The target is the BREX protein BrxA from Escherichia coli O9:H4.

Target sequence: MRAAFQSSEGFSMIKNDKAWIGDLLGGPLMSRESRVIAELLLTDPDEQTWQEQIVGHNILQASSPNTAKRYAATIRLRLNTLDKSAWTLIAEGSERERQQLLFVALMLHSPVVKDFLAEVVNDLRRQFKEKLPGNSWNEFVNSQVRLHPVLASYSDSSIAKMGNNLVKALAEAGYVDTPRRRNLQAVYLLPETQAVLQRLGQQDLISILEGKR

Starting binder sequence: MIYKYDPVLSKDGKILGDTYSFGKNDYLFVFYNPPELKEVVEKAIKALKEIAEEMGVKYSAEFSKDFGDWFVNAPATKEELEKLLEKLKERLK

Predicted complex (target, then binder):
Amino acid sequence: MRAAFQSSEGFSMIKNDKAWIGDLLGGPLMSRESRVIAELLLTDPDEQTWQEQIVGHNILQASSPNTAKRYAATIRLRLNTLDKSAWTLIAEGSERERQQLLFVALMLHSPVVKDFLAEVVNDLRRQFKEKLPGNSWNEFVNSQVRLHPVLASYSDSSIAKMGNNLVKALAEAGYVDTPRRRNLQAVYLLPETQAVLQRLGQQDLISILEGKR
Amino acid sequence: MIYKYDPVLSKDGKILGDTYSFGKNDYLFVFYNPPELKEVVEKAIKALKEIAEEMGVKYSAEFSKDFGDWFVNAPATKEELEKLLEKLKERLK
Repeated sequence: MRAAFQSSEGFSMIKNDKAWIGDLLGGPLMSRESRVIAELLLTDPDEQTWQEQIVGHNILQASSPNTAKRYAATIRLRLNTLDKSAWTLIAEGSERERQQLLFVALMLHSPVVKDFLAEVVNDLRRQFKEKLPGNSWNEFVNSQVRLHPVLASYSDSSIAKMGNNLVKALAEAGYVDTPRRRNLQAVYLLPETQAVLQRLGQQDLISILEGKR
Repeated sequence: MIYKYDPVLSKDGKILGDTYSFGKNDYLFVFYNPPELKEVVEKAIKALKEIAEEMGVKYSAEFSKDFGDWFVNAPATKEELEKLLEKLKERLK
């Protein structure tokens, strides 16, 4: 089983610290683009087919080839944390199922997202708070710098961009109503999402994703 | 298939950008454009251009208003890309 989230006993300081952030700067869930990429991945594309579809045919309908590559790179990195059954659900399932699985992929690729959900969002809900405060991300980052020195290598503007992407992803997955209003909401995983997590050996995340931890 | 190389760093250890292998001989450099690092990022992009020219590797750059990032494309073999990244790291020390 691949350990997407590292235990405190096995910290690898430099590489895992960068892996803790993942590609959070690459955007929120990008649900429409991710559906298209999942459809392509299910065809088992070779490298040439991948390039032809993304760049040559512009299947994402991006404004430029480099924009298409930026979307596709981030999305594929996230989707590689899942399996083909999850890709099928992302490609063919409901929007709610797609968004839940894309949030799982985001968490697995960017463990900082799991930690923010568990330590900030779920904690606020356990305290019966109604809103996610506007400064929550910056306070969380400040609390994490000693554990994750890579945060000091990012500019303040990049840290803010990560936070904006994260709040948009939280809204898309239903943890808040909108990025602006930030009213906290309960999320209940669909059975198909739970099944994917079990197949991936990530069943421990279910409690975090449902706000129980 | 998609591979994310080590980040491009300034001499004082700030992350300036990331580089992706997108496919055969198709690499995308993403340079973040934070206002507080604008001059350093511009120097890094200029250094990358100069290295690509020295190596005979094709080079293009565009600024994305939608992402607020510089996208730099330098199609090269994997070996040439790795040399290009190594040279860029040395220039930025």

All structures and effects on binding here are computed, not measured, and reflect how a prediction model judges the interface.

Problem 1. Binder Asp66 grazes target Ser63, while Phe67 rests against target Arg70 and Tyr71 and hydrogen-bonds to Lys161 through its backbone. Is predicted binding diminished in the D66L/F67L mutant?

Solution. No, it is undiminished, and the starting design remains the parent sequence. Leu66 makes little contact, but Leu67 keeps the phenylalanine's partners, suggesting that a ring is optional there.

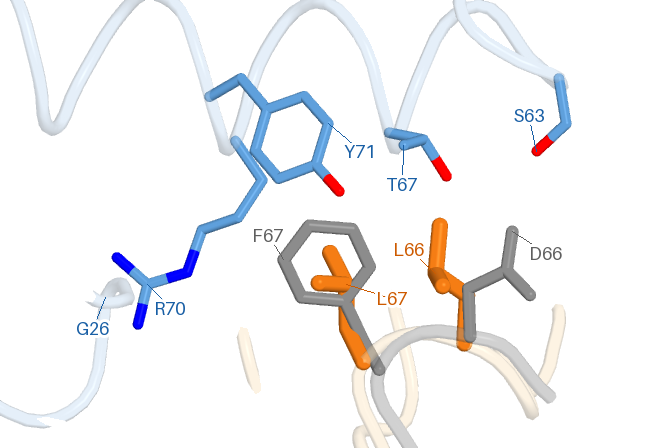
D66L and F67L are shown with old side chains in gray, new ones in orange, and target residues, including Ser63, Arg70 and Tyr71, in blue. Dashes in these pictures mark polar contacts in a single prediction; the text goes by what most predictions agree on, which may be fewer bonds.

Problem 2. Binder Pro7 touches target Lys18, and Phe22 lies among target Trp50, Gln51, Ile54, Lys69 and Ala72. Does P7E/F22S bring about stronger predicted binding than the parent sequence shows?

Solution. No; modelled binding matches the parent's. Ser22 keeps only target Lys69, while Glu7 forms salt bridges with target Lys15 and Lys18. These may offset the lost packing.

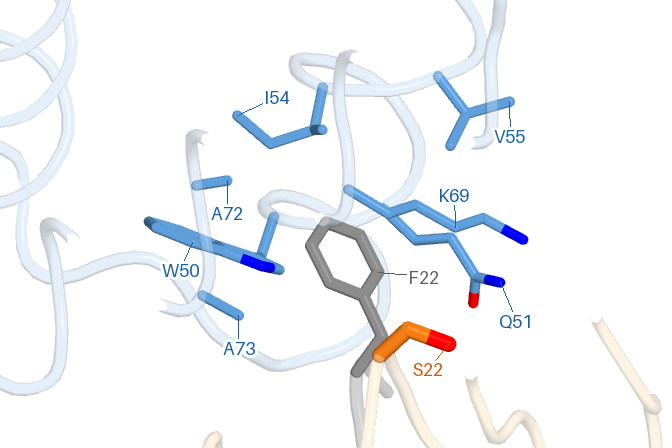
F22S is shown with target Trp50, Gln51, Ile54 and Lys69.

Problem 3. On the binder's fourth strand, Phe71 contacts target Asn66, Thr67 and Arg70, and Asn73 brushes target Asn66 and Lys69. Is it correct to say that F71L/N73M outperforms the parent sequence?

Solution. Correct; it is predicted to bind better and becomes the parent sequence. Leu71 packs against target Asn66 and Arg70 and adds a backbone hydrogen bond to Asn66, while Met73 leans on target Lys69. The smaller leucine may let the strand settle closer, though neither substitution is tested alone.

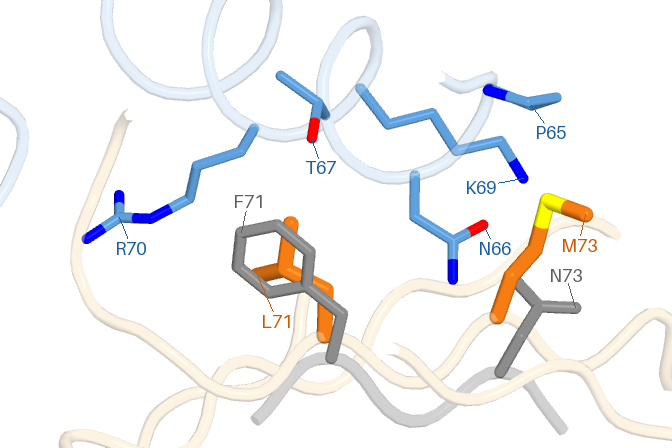
F71L and N73M appear beside target Asn66, Thr67, Lys69 and Arg70.

Problem 4. Binder Val30 sits against target Arg70, and Ser60 hydrogen-bonds to target Asn66 through both backbone and side chain. Would V30K/S60N bind less well than the parent sequence?

Solution. Yes, less well, according to the prediction. Lys30 puts a positive charge beside target Arg70, so repulsion is a likely cause. Binder Asn60 also lacks the backbone bond.

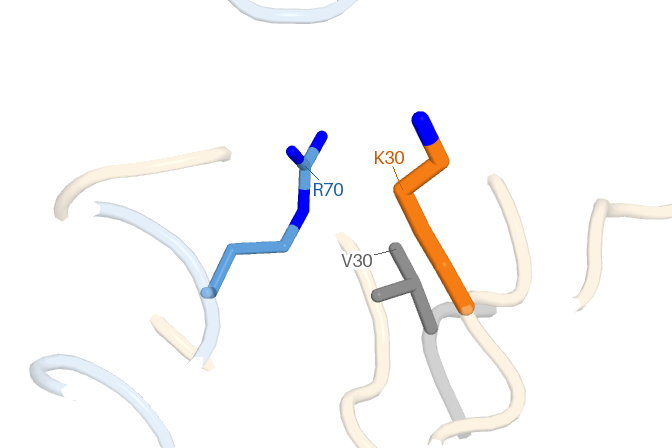
V30K is shown with target Arg70.

Problem 5. Binder Met1 skims target Glu47, Arg76 and Asn80, while Lys14 touches target Ser153 and hydrogen-bonds to the Ala152 backbone. Is binding diminished in the M1K/K14I mutant?

Solution. No, predicted binding is undiminished. Binder Lys1 stays peripheral, and Ile14 keeps the packing without the hydrogen bond, which therefore seems dispensable.

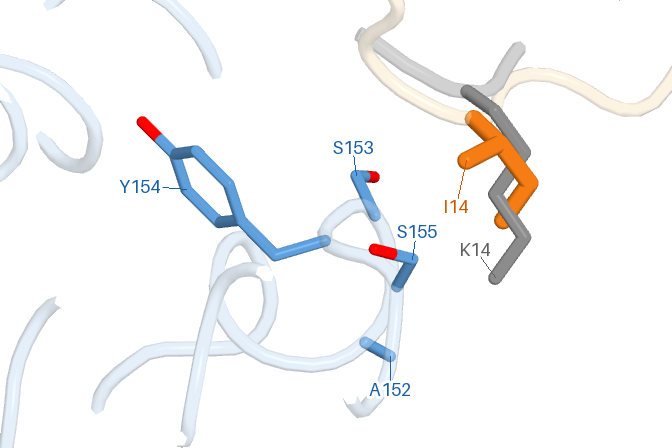
K14I appears with target Ala152, Ser153 and Tyr154.

Problem 6. Binder Asp66 contacts target Thr67 and hydrogen-bonds to Tyr71, while Asp69 forms salt bridges with target Arg70 and Lys161. Does D66Y/D69W bring about stronger binding?

Solution. No; computed binding matches that of the parent sequence. The binder shifts, with Tyr66 against target Gly27, Pro28, Met30 and Tyr71, and Trp69 hydrogen-bonded to target Ser157. New packing may compensate for the lost salt bridges.

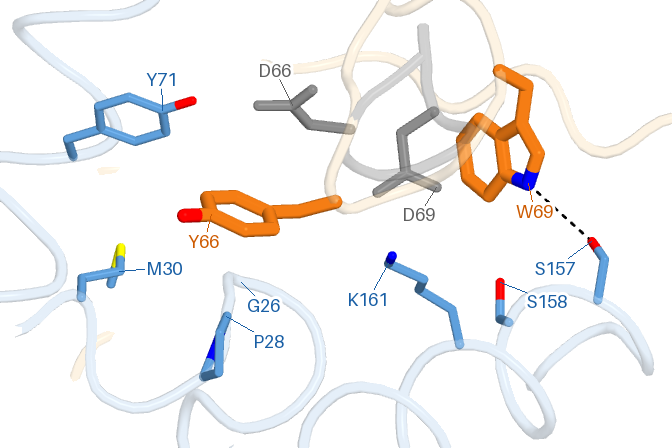
D66Y and D69W are shown near target Met30, Tyr71, Ser157 and Lys161, with the old binder laid onto the new pose.

Problem 7. Binder Tyr20 lies on target Ala73 and Leu77, and Ser64 hydrogen-bonds to target Thr67. Is it correct to say that Y20E/S64N outperforms the parent sequence?

Solution. Incorrect; it is predicted to underperform. Asn64 keeps the hydrogen bond, while Glu20 gains a salt bridge with target Arg70 but loses Leu77. A carboxylate is probably a poor replacement for a ring on this nonpolar patch.

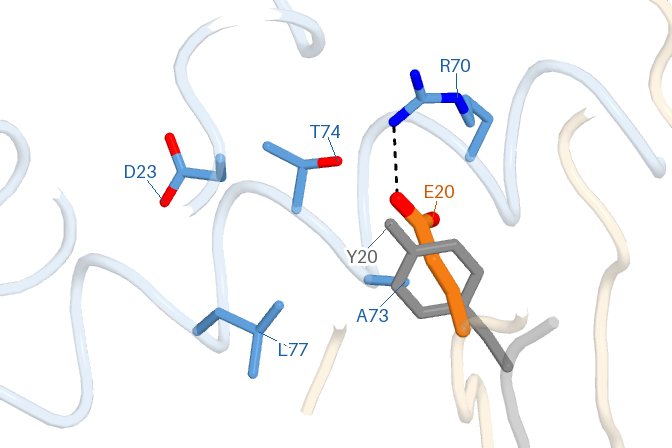
Y20E appears with target Asp23, Arg70, Ala73 and Leu77.

Problem 8. Binder Asp6 touches target Phe11 and pairs with Lys15, while Met73 leans on target Lys69. Would D6P/M73N bind less well than the parent sequence?

Solution. No, it is expected to bind better, and both substitutions are carried forward. The restored Asn73 both touches and hydrogen-bonds to target Lys69, which may favor a polar partner. Pro6 has no consistent contact in this model but could stiffen its loop, so the credit cannot be assigned.

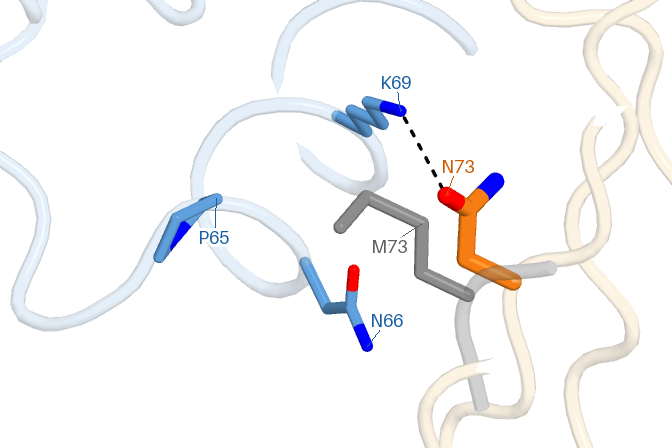
M73N is shown with target Pro65, Asn66 and Lys69.

Problem 9. Binder Ile15 packs against target Ser153 and Tyr154 and bonds backbone to backbone with Ser153, while binder Ser21 grazes target Ala73. Is binding diminished in the I15G/S21L mutant?

Solution. Yes, predicted binding is diminished. Gly15 keeps the backbone bond but loses the packing, and Leu21 finds no lasting partner. The missing side chain and a floppier loop plausibly explain the decline.

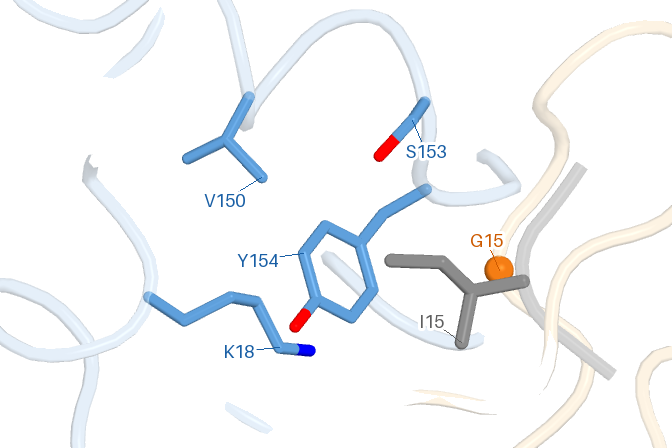
I15G appears with target Val150, Ser153 and Tyr154.

Problem 10. Binder Lys4 has no stable contact, and Glu62, on the third strand, hydrogen-bonds to target Ser64 and touches Asn66. Does K4Q/E62D bring about stronger binding?

Solution. Yes, slightly stronger binding is predicted, and this mutant becomes the parent sequence. Asp62 hydrogen-bonds to both target Ser64 and Asn66, while Gln4 brushes target Lys15. The shorter acid may fit better, although removing a positive charge near target lysines could also help.

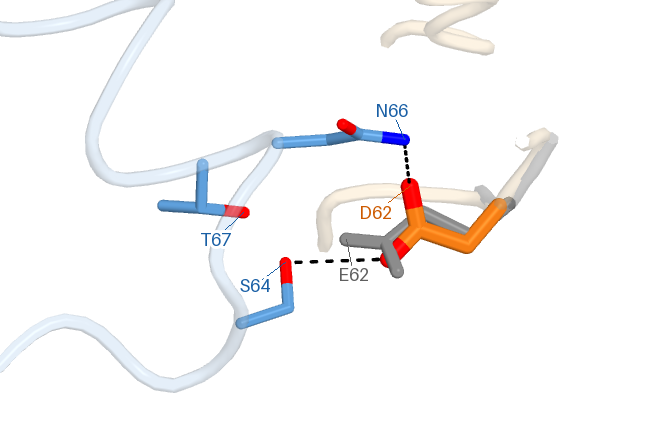
E62D is shown with target Ser64, Asn66 and Thr67.

Problem 11. Binder Asp18 forms a salt bridge with target Lys18, and Pro34 rests on target Ser155. Is it correct to say that D18V/P34T outperforms the parent sequence?

Solution. Incorrect; it slightly underperforms in the prediction. Val18 hardly reaches the lysine, and Thr34 contacts target Ser157 instead. The lost salt bridge may be responsible, as may the loss of proline's rigidity.

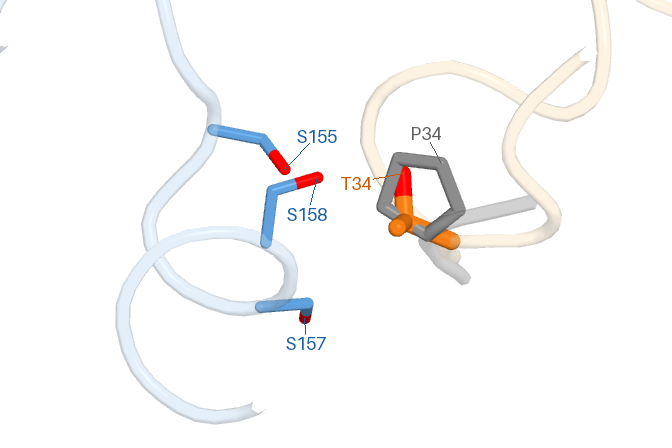
P34T appears with target Ser155, Ser157 and Ser158.

Problem 12. Binder Leu28 lies along target Lys69 and Arg70, while Asp66 contacts target Thr67 and Tyr71. Would L28D/D66F bind less well than the parent sequence?

Solution. Yes, it is predicted to bind less well. Asp28 only grazes target Lys69, and Phe66 meets target Met30 and Tyr71. Since earlier mutants tolerate leucine and tyrosine at binder position 66, L28D is the likelier cause: it gives up packing without gaining a salt bridge.

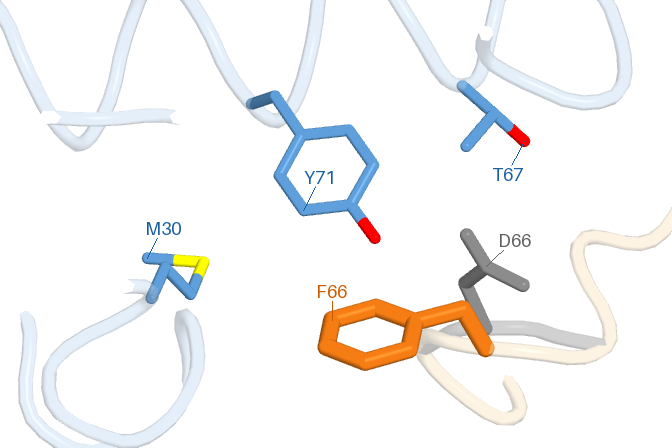
D66F is shown with target Met30, Thr67 and Tyr71.

Problem 13. Binder Lys14 contacts target Ala152 and Ser153, and Asp18 pairs with target Lys18. Is binding diminished in the K14L/D18E mutant?

Solution. No, modelled binding is undiminished. Leu14 still touches target Ser153, while Glu18 keeps the salt bridge and adds a hydrogen bond to target Tyr154. Either acid appears to serve.

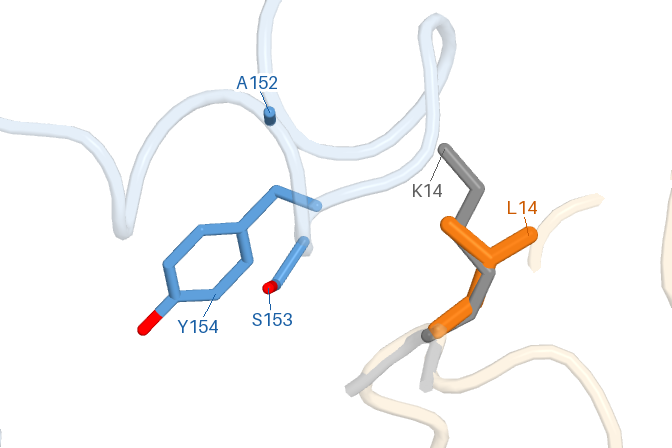
K14L appears with target Ala152, Ser153 and Tyr154.

Problem 14. Binder Tyr3 rests on target Lys18, and binder Ser64 hydrogen-bonds to target Thr67. Does Y3K/S64Q bring about stronger binding?

Solution. No; predicted binding matches that of the parent sequence. Lys3 loses the contact, while Gln64 touches target Thr67 and hydrogen-bonds to Arg70, perhaps an even exchange of one polar bond for another.

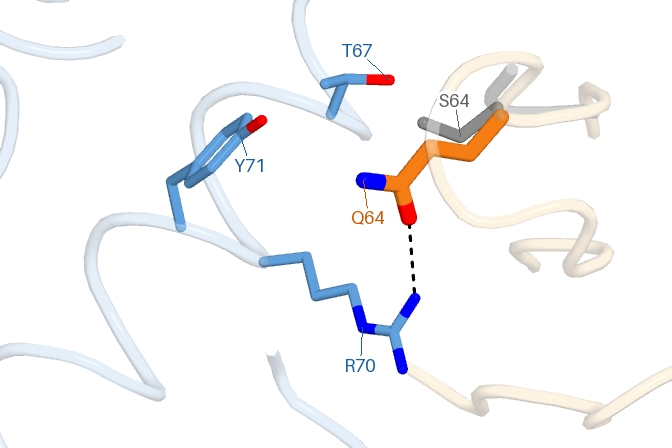
S64Q is shown with target Thr67, Arg70 and Tyr71.

Problem 15. Binder Gln4 brushes target Lys15, and Lys24 meets target Glu47 through packing and a backbone hydrogen bond. Is it correct to say that Q4Y/K24P outperforms the parent sequence?

Solution. Incorrect; it is predicted to underperform slightly. Tyr4 gains contacts with target Ala3, Ala4, Phe5, Gly22 and His109, but Pro24, which has no amide hydrogen, loses the backbone bond. That loss, with others elsewhere, may outweigh the added surface.

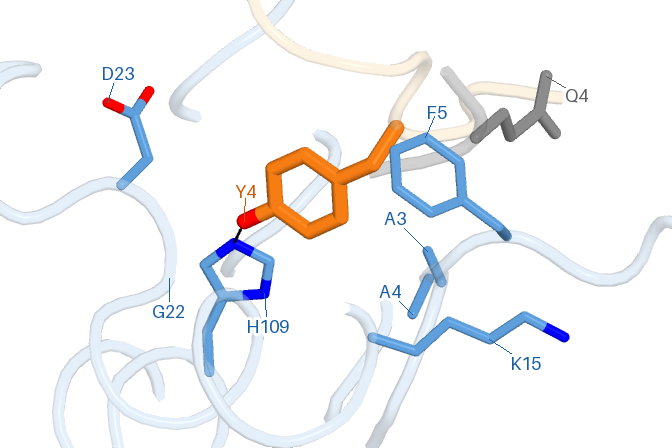
Q4Y appears with target Ala3, Phe5, Gly22 and His109.

Problem 16. Binder Tyr3 touches target Lys18, and Tyr32 sits against target Leu25. Would Y3E/Y32F bind less well than the parent sequence?

Solution. No, it is expected to bind about as well. Glu3 has no regular partner, and Phe32 still meets target Leu25. Neither the ring at binder position 3 nor the hydroxyl at 32 seems essential.

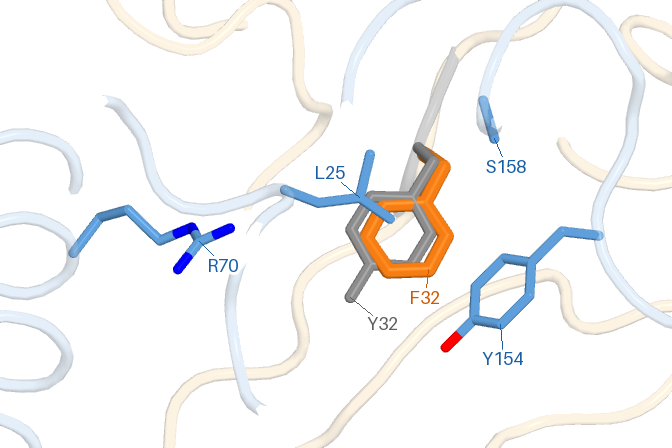
Y32F is shown with target Leu25, Arg70 and Tyr154.

Problem 17. Binder Glu36 hydrogen-bonds to target Ser155, Asp156 and Ser157, and Ser60 to target Asn66. Is binding diminished in the E36S/S60T mutant?

Solution. No, computed binding is undiminished. Thr60 keeps a side-chain bond to target Asn66, but Ser36 loses the glutamate's whole network. The contacts do not explain why this costs so little.

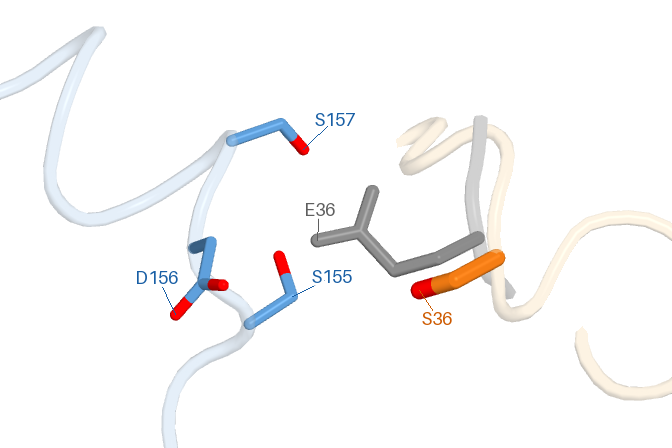
E36S appears with target Ser155, Asp156 and Ser157.

Problem 18. Binder Ile2 touches target Ala19, and the Gly13 backbone hydrogen-bonds to target Ser153. Does I2T/G13H bring about stronger binding?

Solution. No; predicted binding matches that of the parent sequence. Thr2 meets target Leu77, while His13 keeps the backbone bond and reaches target Ile14. The binder's first residues change partners between mutants, suggesting that they are loosely held.

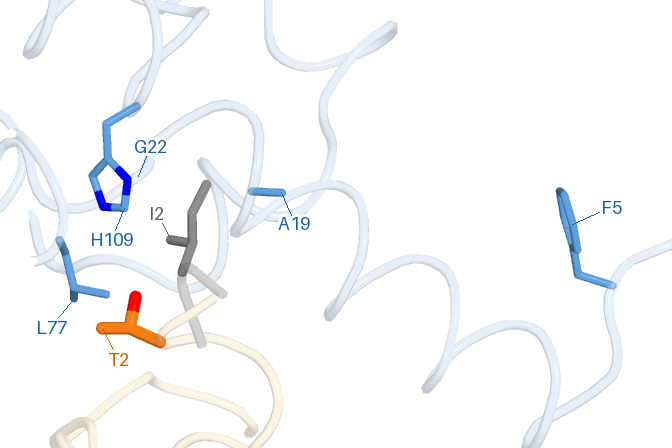
I2T is shown with target Ala19, Gly22 and Leu77.

Problem 19. Binder Glu36 hydrogen-bonds to target Ser155 through Ser157, and Phe67 packs among target Gly26, Met30, Thr67, Arg70 and Tyr71. Is it correct to say that E36H/F67L outperforms the parent sequence?

Solution. Incorrect; predicted performance is on par. His36 only skims target Ser155, while Leu67 retains target Arg70 and Tyr71 and the backbone bond to Lys161. As before, these remaining contacts seem sufficient.

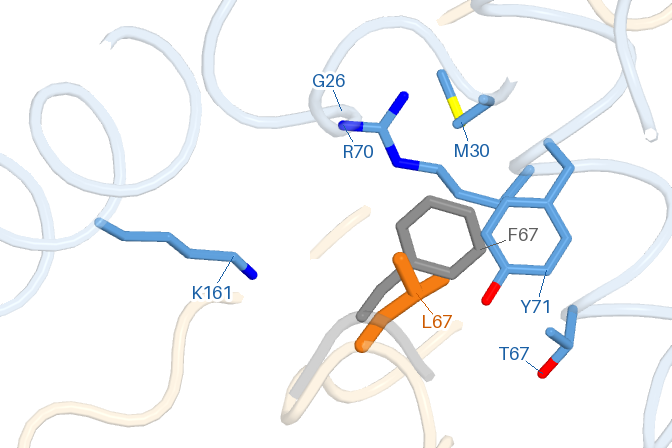
F67L appears with target Met30, Arg70, Tyr71 and Lys161.

The best design overall is the mutant from Problem 10. It differs from the start by K4Q, D6P, E62D and F71L, with position 73 back at asparagine. Its predicted binding is far better than that of the start, and its interface is modelled with confidence.

Final binder sequence: MIYQYPPVLSKDGKILGDTYSFGKNDYLFVFYNPPELKEVVEKAIKALKEIAEEMGVKYSADFSKDFGDWLVNAPATKEELEKLLEKLKERLK

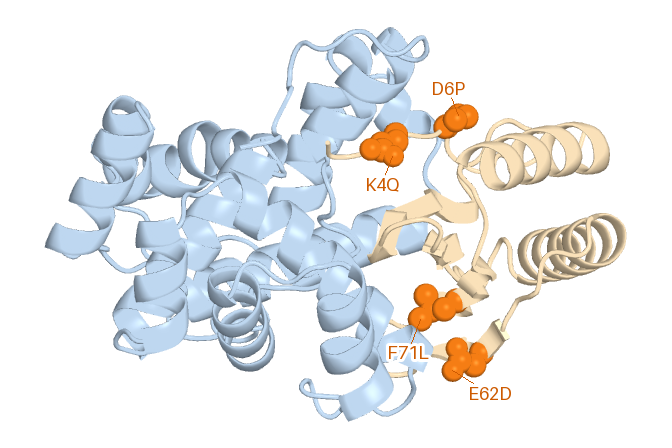
The final complex is shown with the target in pale blue, the binder in pale orange, and side chains that differ from the start as orange spheres.

The predictions favor a binder that lays uncharged side chains along the target helix bearing Lys69, Arg70, Ala73 and Leu77. Binder Tyr20, Leu28 and Val30 appear to carry this surface, with Leu71 beside them, while the hydrophobic Ile15 anchors a loop at target Ser153 and Tyr154. Because every mutant pairs two substitutions, these assignments are inferences.

Around that packing, the predictions favor well-placed polar groups: binder Asp62 for target Ser64 and Asn66, binder Asn73 for target Lys69, and an acid at binder position 18 for target Lys18. Proline at binder position 6 also belongs to the favored combination. Position 67 accepts phenylalanine or leucine, position 32 tyrosine or phenylalanine, and positions 3, 14 and 36 are permissive. Binder Phe22 makes broad contact, yet serine is tolerated there when P7E accompanies it.

The predictions argue against a charge at binder positions 20, 28 or 30, even one opposite to that of nearby target residues, and against glycine at 15. More mildly, they disfavor the mutants that remove the acid at 18 or put proline at 24.